Student: The target is an AP2/ERF domain-containing protein from bacteria: MAYRLKYRTKDRSTDYFFSFEQKGREWRAYIEWQPSYNNRATDAHSTHRRSDGNRKYVCWNHPLKSLEEAKKVAALWADNTQKYIRTGQKF

The starting nanobody, numbered sequentially along the chain, is: QVQLVESGGGLVQPGGSLRLSCAASGFTLSNYDMYWVRQAPGKGPEWLSHMNAFGDDIKYTDSVKGRFTISRDNAKNTLYLQMNSLKPDDTAVYYCVANYPFSPGKKYWGQGTQVTVSS

Co-folded model of the target and the binder:
């Protein structure tokens, strides 16, 4: 069963689209759509994304143990990403 | 530039109380998992308390449970440790530690504040 989220950033500038999948005991927040990075660096260290084939999901510092935690992490990542896109300030 | 600065340490009698502060700059503290850690002379570090980034998962080691309380003030970008019923065994340098949220293994440490519990 796929779980989805449309998240409007706190600055209300745009929507991010995620899907959530359980992989064993962990959850992943896959980025289904996000705004372009434009001229900002897109490497994994600058953007905090991991690859799974052609899909990317949000990095975190520990395994995500519930859907609710994964939703919170996706939201935090989206807000930091939008600030990075807007300002160039790395996070 | 990530920086953590602890304050509020000092000399206190057994049974007394202290409140430690950890002021964060260069980052938003509520994006980070936060810890209090102490190191007594001749001992290894003891990880006392943890608050996750979202503020909804708080843990304490058994030696301080019921006596110490971790909290934060997001408007002031500051973490606190309220220490009650202090014992001589609580004498140590106390550090706050911020765990970077978006990748494992990266931690930022403050310089520490000395707490001395003695008659």
């Amino acid at each position: 069963m796929a779980y989805r989220l449309k998240y409007r950033t706190k600055d209300r500038s745009t929507d991010y689209f995620f899907s959530f999948e359980q992989k064993g005991r962990e959850w992943r927040a896959y980025i289904e759509w996000q705004p372009s990075y434009n001229n900002r660096a897109t490497d994994a260290h600058s953007t905090h994304r991991r690859s799974d084939g052609n899909r990317k999901y949000v990095c975190w510092n520990h395994p995500l143990k519930s859907l609710e935690e994964a939703k919170k992490v996706a939201a935090l990542w989206a807000d930091n990403t939008q600030k990075y896109i807007r300002t160039g300030q790395k996070f | 530039q990530v920086q953590l600065v602890e304050s509020g340490g000092g000399l206190v009698q057994p049974g007394g109380s202290l409140r430690l502060s950890c002021a964060a700059s260069g980052f938003t503290l509520s994006n980070y998992d936060m810890y209090w850690v102490r190191q007594a002379p001749g001992k290894g570090p003891e990880w006392l308390s943890h608050m996750n980034a979202f503020g909804d998962d708080i843990k304490y080691t058994d030696s301080v449970k019921g006596r110490f309380t971790i909290s934060r003030d997001n408007a002031k970008n500051t973490l606190y440790l309220q220490m009650n019923s202090l014992k001589p065994d609580d004498t140590a340098v106390y550090y706050c530690v911020a765990n970077y949220p978006f990748s494992p293994g990266k931690k930022y440490w403050g310089q520490g504040t000395q707490v001395t519990v003695s008659s």

Tutor: All structures and binding effects here are computed predictions, not experimental measurements.

Student: My colleague thinks F102G in the binder's CDR3 weakens binding. Is that so?

Tutor: Yes, predicted binding is far weaker. Phe102 nestles among the target's His48, Trp60, Leu76, Trp77, Asn80 and Phe91. Glycine has no side chain to fill this largely aromatic pocket, and no reliable binding arrangement emerges.

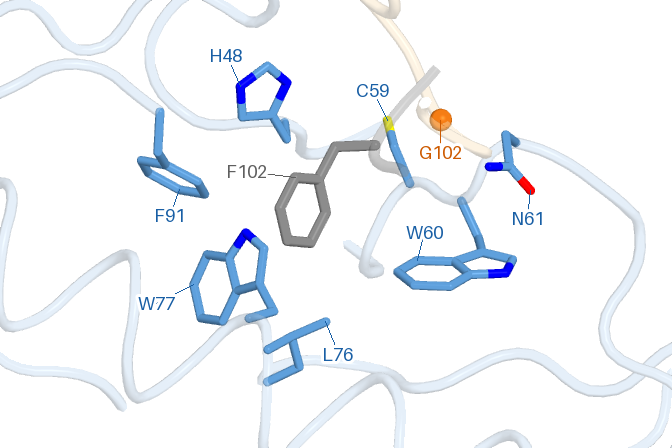
F102G laid onto the parent's pose near the target's His48, Trp60, Leu76, Trp77 and Phe91, with the old side chain gray, the new orange and target residues blue. Dashes in these pictures mark polar contacts in a single prediction; some don't hold up in repeat predictions, and the text doesn't count them.

Student: How would binding shift with A53V in CDR2 and S103E in CDR3?

Tutor: It would probably strengthen, and this mutant becomes the parent sequence. Ala53 only grazes the target's Trp60, whereas valine rests against both Trp60 and Leu76. Glu103 keeps serine's faint contacts with the target's Trp60 and Asn61 and brushes His45 and His48. The binder's Asn31 stops packing against Leu76, and its Phe102 against Asn80. Valine's hydrophobic fit could explain the gain, but neither edit is tested alone.

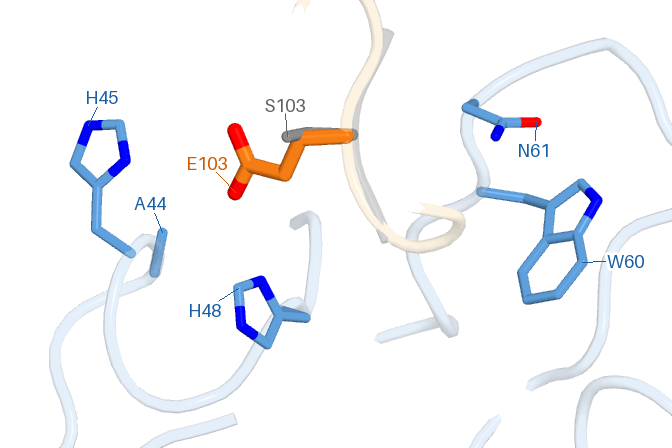
S103E near the target's His45, His48, Trp60 and Asn61.

Student: Is N31K in CDR1, with P104D in CDR3, likely to strengthen binding?

Tutor: No, it is probably neutral, so the parent sequence stays. Asn31 hydrogen-bonds to the target's Asn80; lysine gives that up and sits near the like-charged Lys83. Asp104 only skims the target's Asn61, where proline lay against it. Neither original contact seems essential.

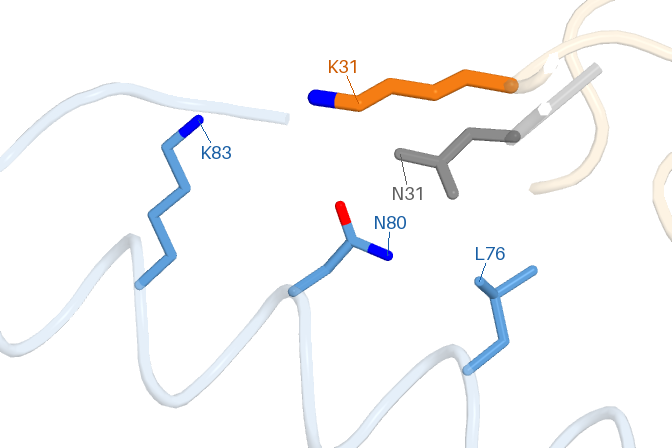
N31K beside the target's Leu76, Asn80 and Lys83.

Student: Pick the word for binding with S30G in CDR1: stronger or weaker?

Tutor: Neither; it is predicted to be about equal, and the edit is not kept. Neither serine nor glycine makes a lasting contact with the target here.

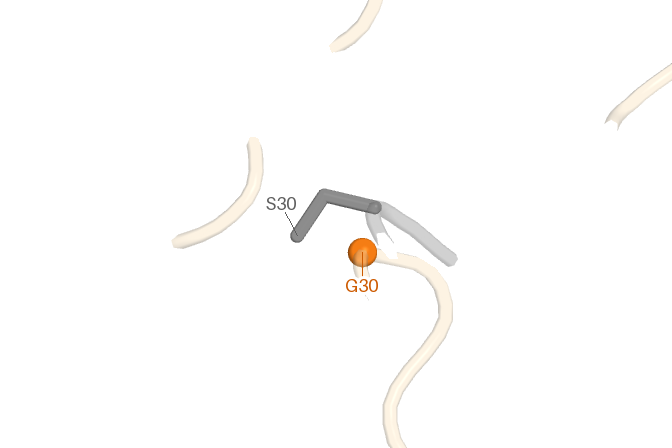
S30G, with no target residue close enough to draw.

Student: Rate F102N with P104H as positive, negative or null for affinity.

Tutor: Strongly negative, most likely. No dependable pose remains to show Phe102's pocket contacts or Pro104's contact with the target's Asn61. Small, polar asparagine is a poor substitute for a buried ring, though histidine's share of the loss cannot be separated.

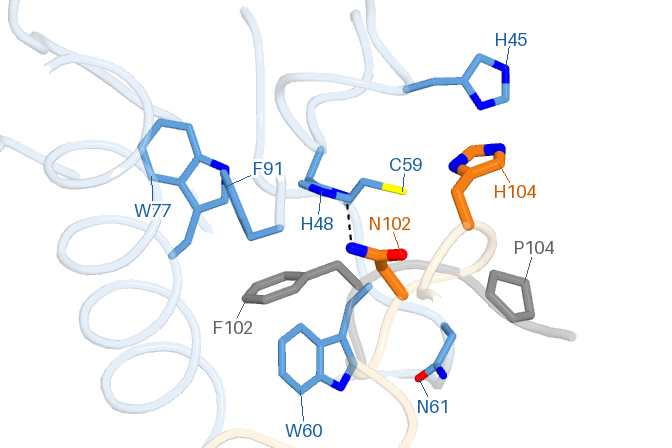
F102N and P104H near the target's His48, Trp60, Asn61, Trp77 and Phe91.

Student: My colleague expects F54E in CDR2 to bind more poorly than the parent sequence. Do you agree?

Tutor: Yes, far more poorly in the prediction. Phe54 covers the target's Trp60, Lys72, Val73 and Leu76, and with glutamate the complex finds no convincing arrangement. Despite the nearby lysine, this mostly greasy patch seems ill suited to a charge.

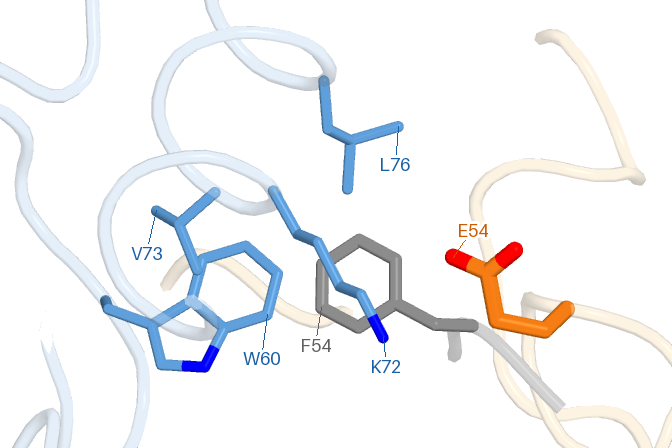
F54E beside the target's Trp60, Lys72, Val73 and Leu76.

Student: How would binding shift with F54Y?

Tutor: It would likely weaken. Of phenylalanine's four partners on the target, tyrosine retains only Lys72. The binder's Asn31 regains contact with Leu76, evidently without making up the loss. The added hydroxyl may keep the ring from seating properly.

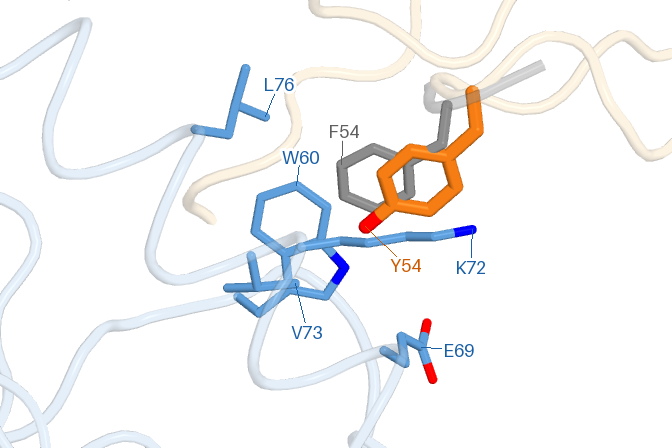
F54Y among the target's Trp60, Glu69, Lys72, Val73 and Leu76.

Student: Is Y100F in CDR3 likely to strengthen binding?

Tutor: Yes, likely, and it joins the parent sequence. Losing the hydroxyl removes hydrogen bonds to the target's His48 and the backbone of Phe91. The ring still lies against both residues, the backbone bond to the target's Asn61 persists, and the binder's Phe102 now also reaches Val58. Perhaps those hydroxyl bonds did not repay the cost of taking a polar group out of water.

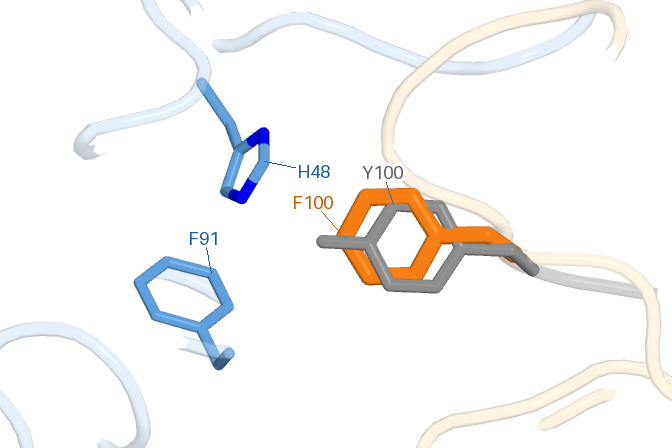
Y100F beside the target's His48 and Phe91.

Student: Stronger or weaker for N99I with F100R, both in CDR3?

Tutor: Much weaker, by prediction. Residue 99 only brushes the target's Asn61 either way. Arg100 keeps the backbone bond to Asn61 and adds a hydrogen bond to the target's Phe91 backbone, but the ring's packing against His48 and Phe91 is gone. That loss is the likelier cause, although the two edits are not separated.

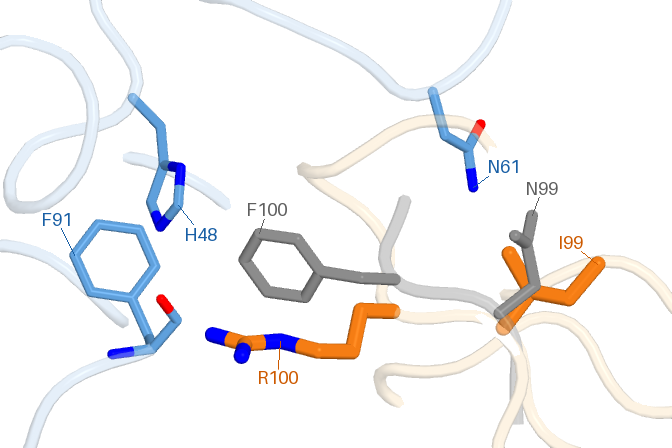
F100R and N99I near the target's His48, Asn61 and Phe91.

Student: Rate F102Y for affinity: positive, negative or null?

Tutor: Very negative, most likely. Tyrosine still meets the target's His48, Trp60 and Phe91, but loses Val58, Leu76 and Trp77. The pocket appears to have neither room nor a partner for the hydroxyl.

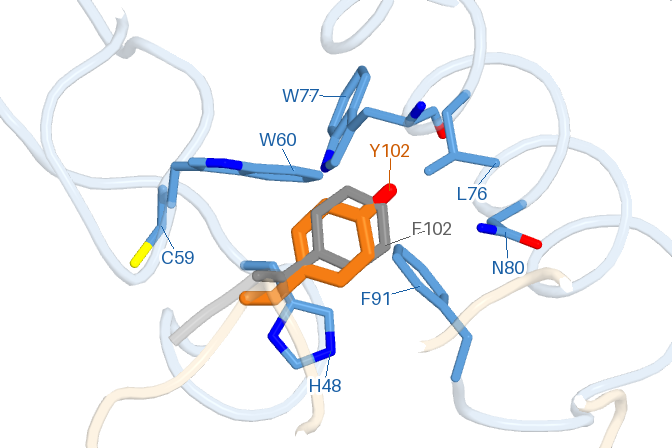
F102Y among the target's His48, Trp60, Leu76, Trp77, Asn80 and Phe91.

Student: Does D33N in CDR1 bind more poorly, as my colleague suspects?

Tutor: No, predicted binding is comparable, and the parent sequence stands. Asp33 hydrogen-bonds to the target's Asn61, while asparagine makes only glancing contact. That bond apparently contributes little overall.

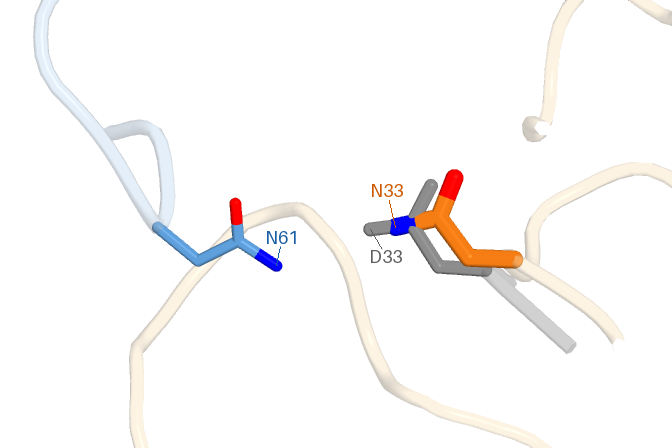
D33N beside the target's Asn61.

Student: What would P101E in CDR3 do to binding?

Tutor: It would likely weaken it severely. Pro101 leans on the target's Trp60 and forms a backbone-to-backbone hydrogen bond with Asn61. With glutamate, no trustworthy pose appears, possibly because a charge is costly to bury against tryptophan.

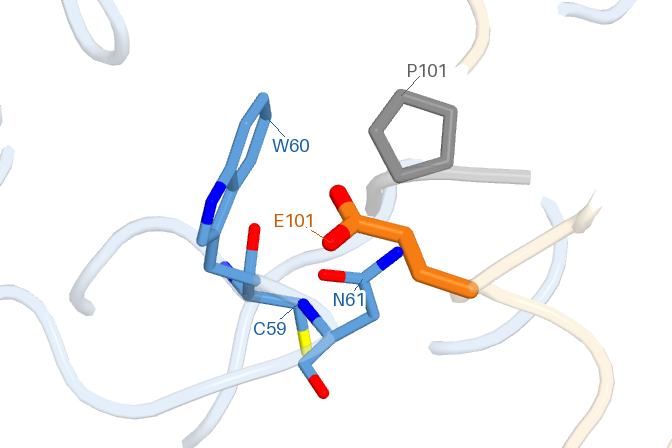
P101E laid onto the parent's pose near the target's Cys59, Trp60 and Asn61.

Student: Is V53I likely to strengthen binding?

Tutor: No, it probably weakens it greatly. Isoleucine keeps the target's Trp60 but loses Leu76, which the binder's Asn31 touches again. Next door, the binder's Phe54 loses Trp60, Val73 and Leu76. One extra carbon seems enough to push that ring off its patch.

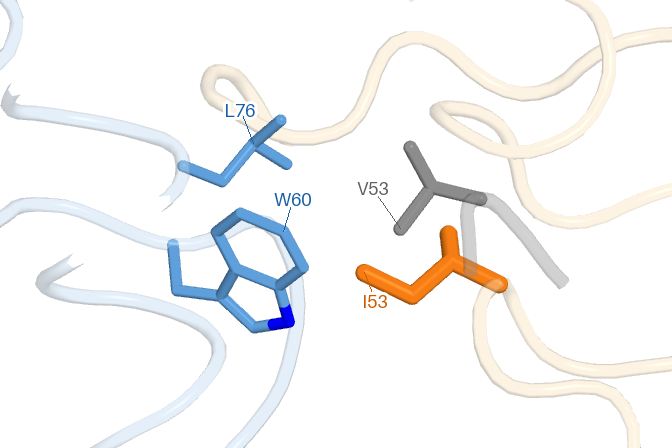
V53I beside the target's Trp60 and Leu76.

Student: Which word fits binding with F102L, stronger or weaker?

Tutor: Weaker, and by a wide predicted margin. Phenylalanine's contacts across the pocket give way to a complex with no settled arrangement. Leucine is hydrophobic too, so the site probably needs the size and flat shape of the ring.

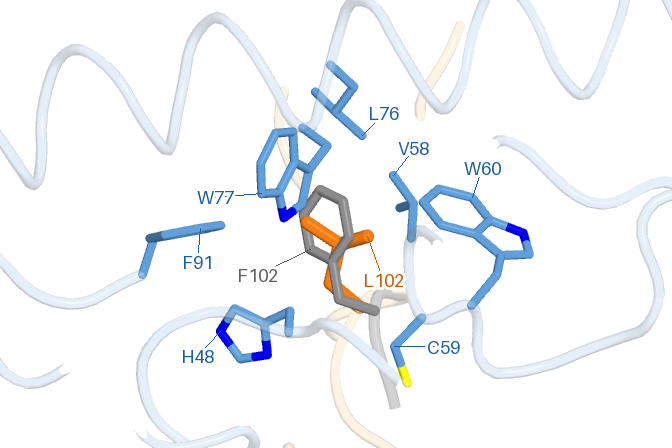
F102L among the target's His48, Val58, Trp60, Leu76, Trp77 and Phe91.

Student: Is P101V positive, negative or null for affinity?

Tutor: Positive, most likely, and it is carried into the parent sequence. Valine preserves both the packing against the target's Trp60 and the backbone bond with Asn61, while the binder's Phe102 slips away from Val58. These contacts do not explain the gain, but they suggest a compact nonpolar residue can serve here without proline's ring.

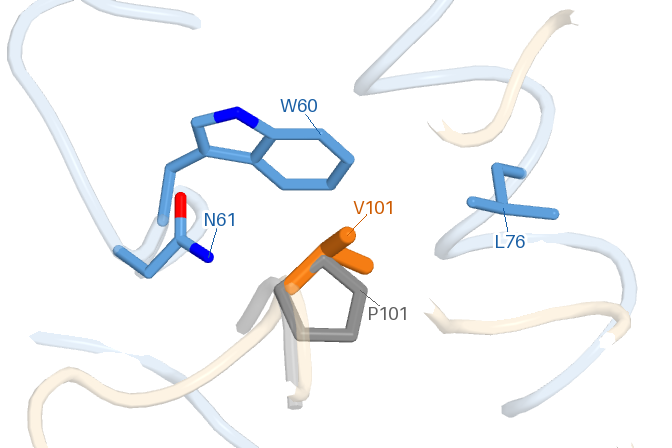
P101V near the target's Trp60, Asn61 and Leu76.

Student: My colleague thinks F54H with P104G binds more poorly than the parent sequence. Is that true?

Tutor: Yes, it is predicted to bind far more poorly. His54 keeps the target's Lys72 and Leu76 but loses Trp60 and Val73. Gly104 gives up the target's Asn61 and only grazes His45. The binder's Phe102 regains Val58, and its Glu103 gains a backbone hydrogen bond to His48 and a salt bridge with Arg50, yet these do not compensate. Harm from a more polar ring would fit the other edits at 54, though glycine may contribute.

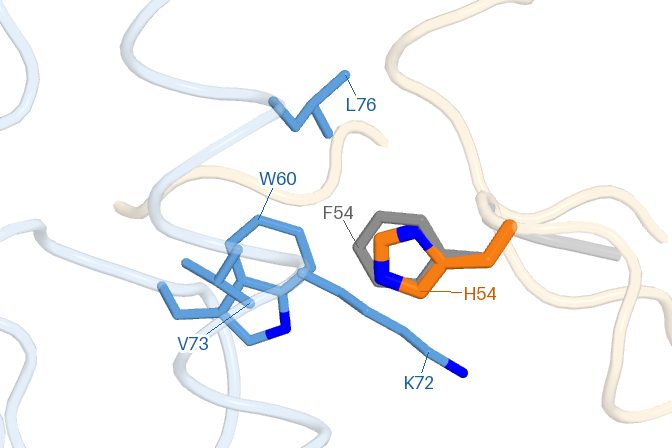
F54H beside the target's Trp60, Lys72, Val73 and Leu76.

Student: Which design comes out best overall?

Tutor: The one carrying A53V, Y100F, P101V and S103E, predicted to bind far better than the start, with a confidently modelled interface: QVQLVESGGGLVQPGGSLRLSCAASGFTLSNYDMYWVRQAPGKGPEWLSHMNVFGDDIKYTDSVKGRFTISRDNAKNTLYLQMNSLKPDDTAVYYCVANFVFEPGKKYWGQGTQVTVSS

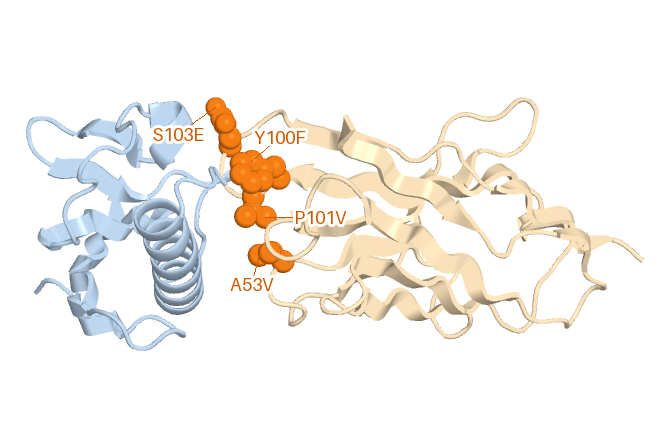
The final complex, with the target pale blue, the binder pale orange and side chains that differ from the start as orange spheres.

Student: What does this target want from a binder?

Tutor: The predictions favor closely fitted nonpolar side chains around the target's Trp60. In CDR3, binder position 102 needs phenylalanine, lodged among His48, Trp60, Leu76, Trp77 and Phe91. Position 100 prefers phenylalanine against His48 and Phe91, and 101 a compact nonpolar residue, with valine ahead of proline. Both hold the target's Asn61 through backbone hydrogen bonds.

In CDR2, the predictions favor Val53 against the target's Trp60 and Leu76, with Phe54 spanning those two, Lys72 and Val73. The binder's Asp56 forms a salt bridge with Lys72, though its importance is untested. Binder positions 30, 31, 33 and 104 tolerate at least some change.

Avoid charges at 54, 101 and probably 100, hydroxyls on the three interface phenylalanines, extra bulk at 53, and smaller residues at 102. In these models, added hydrogen bonds or salt bridges do not make up for lost hydrophobic packing.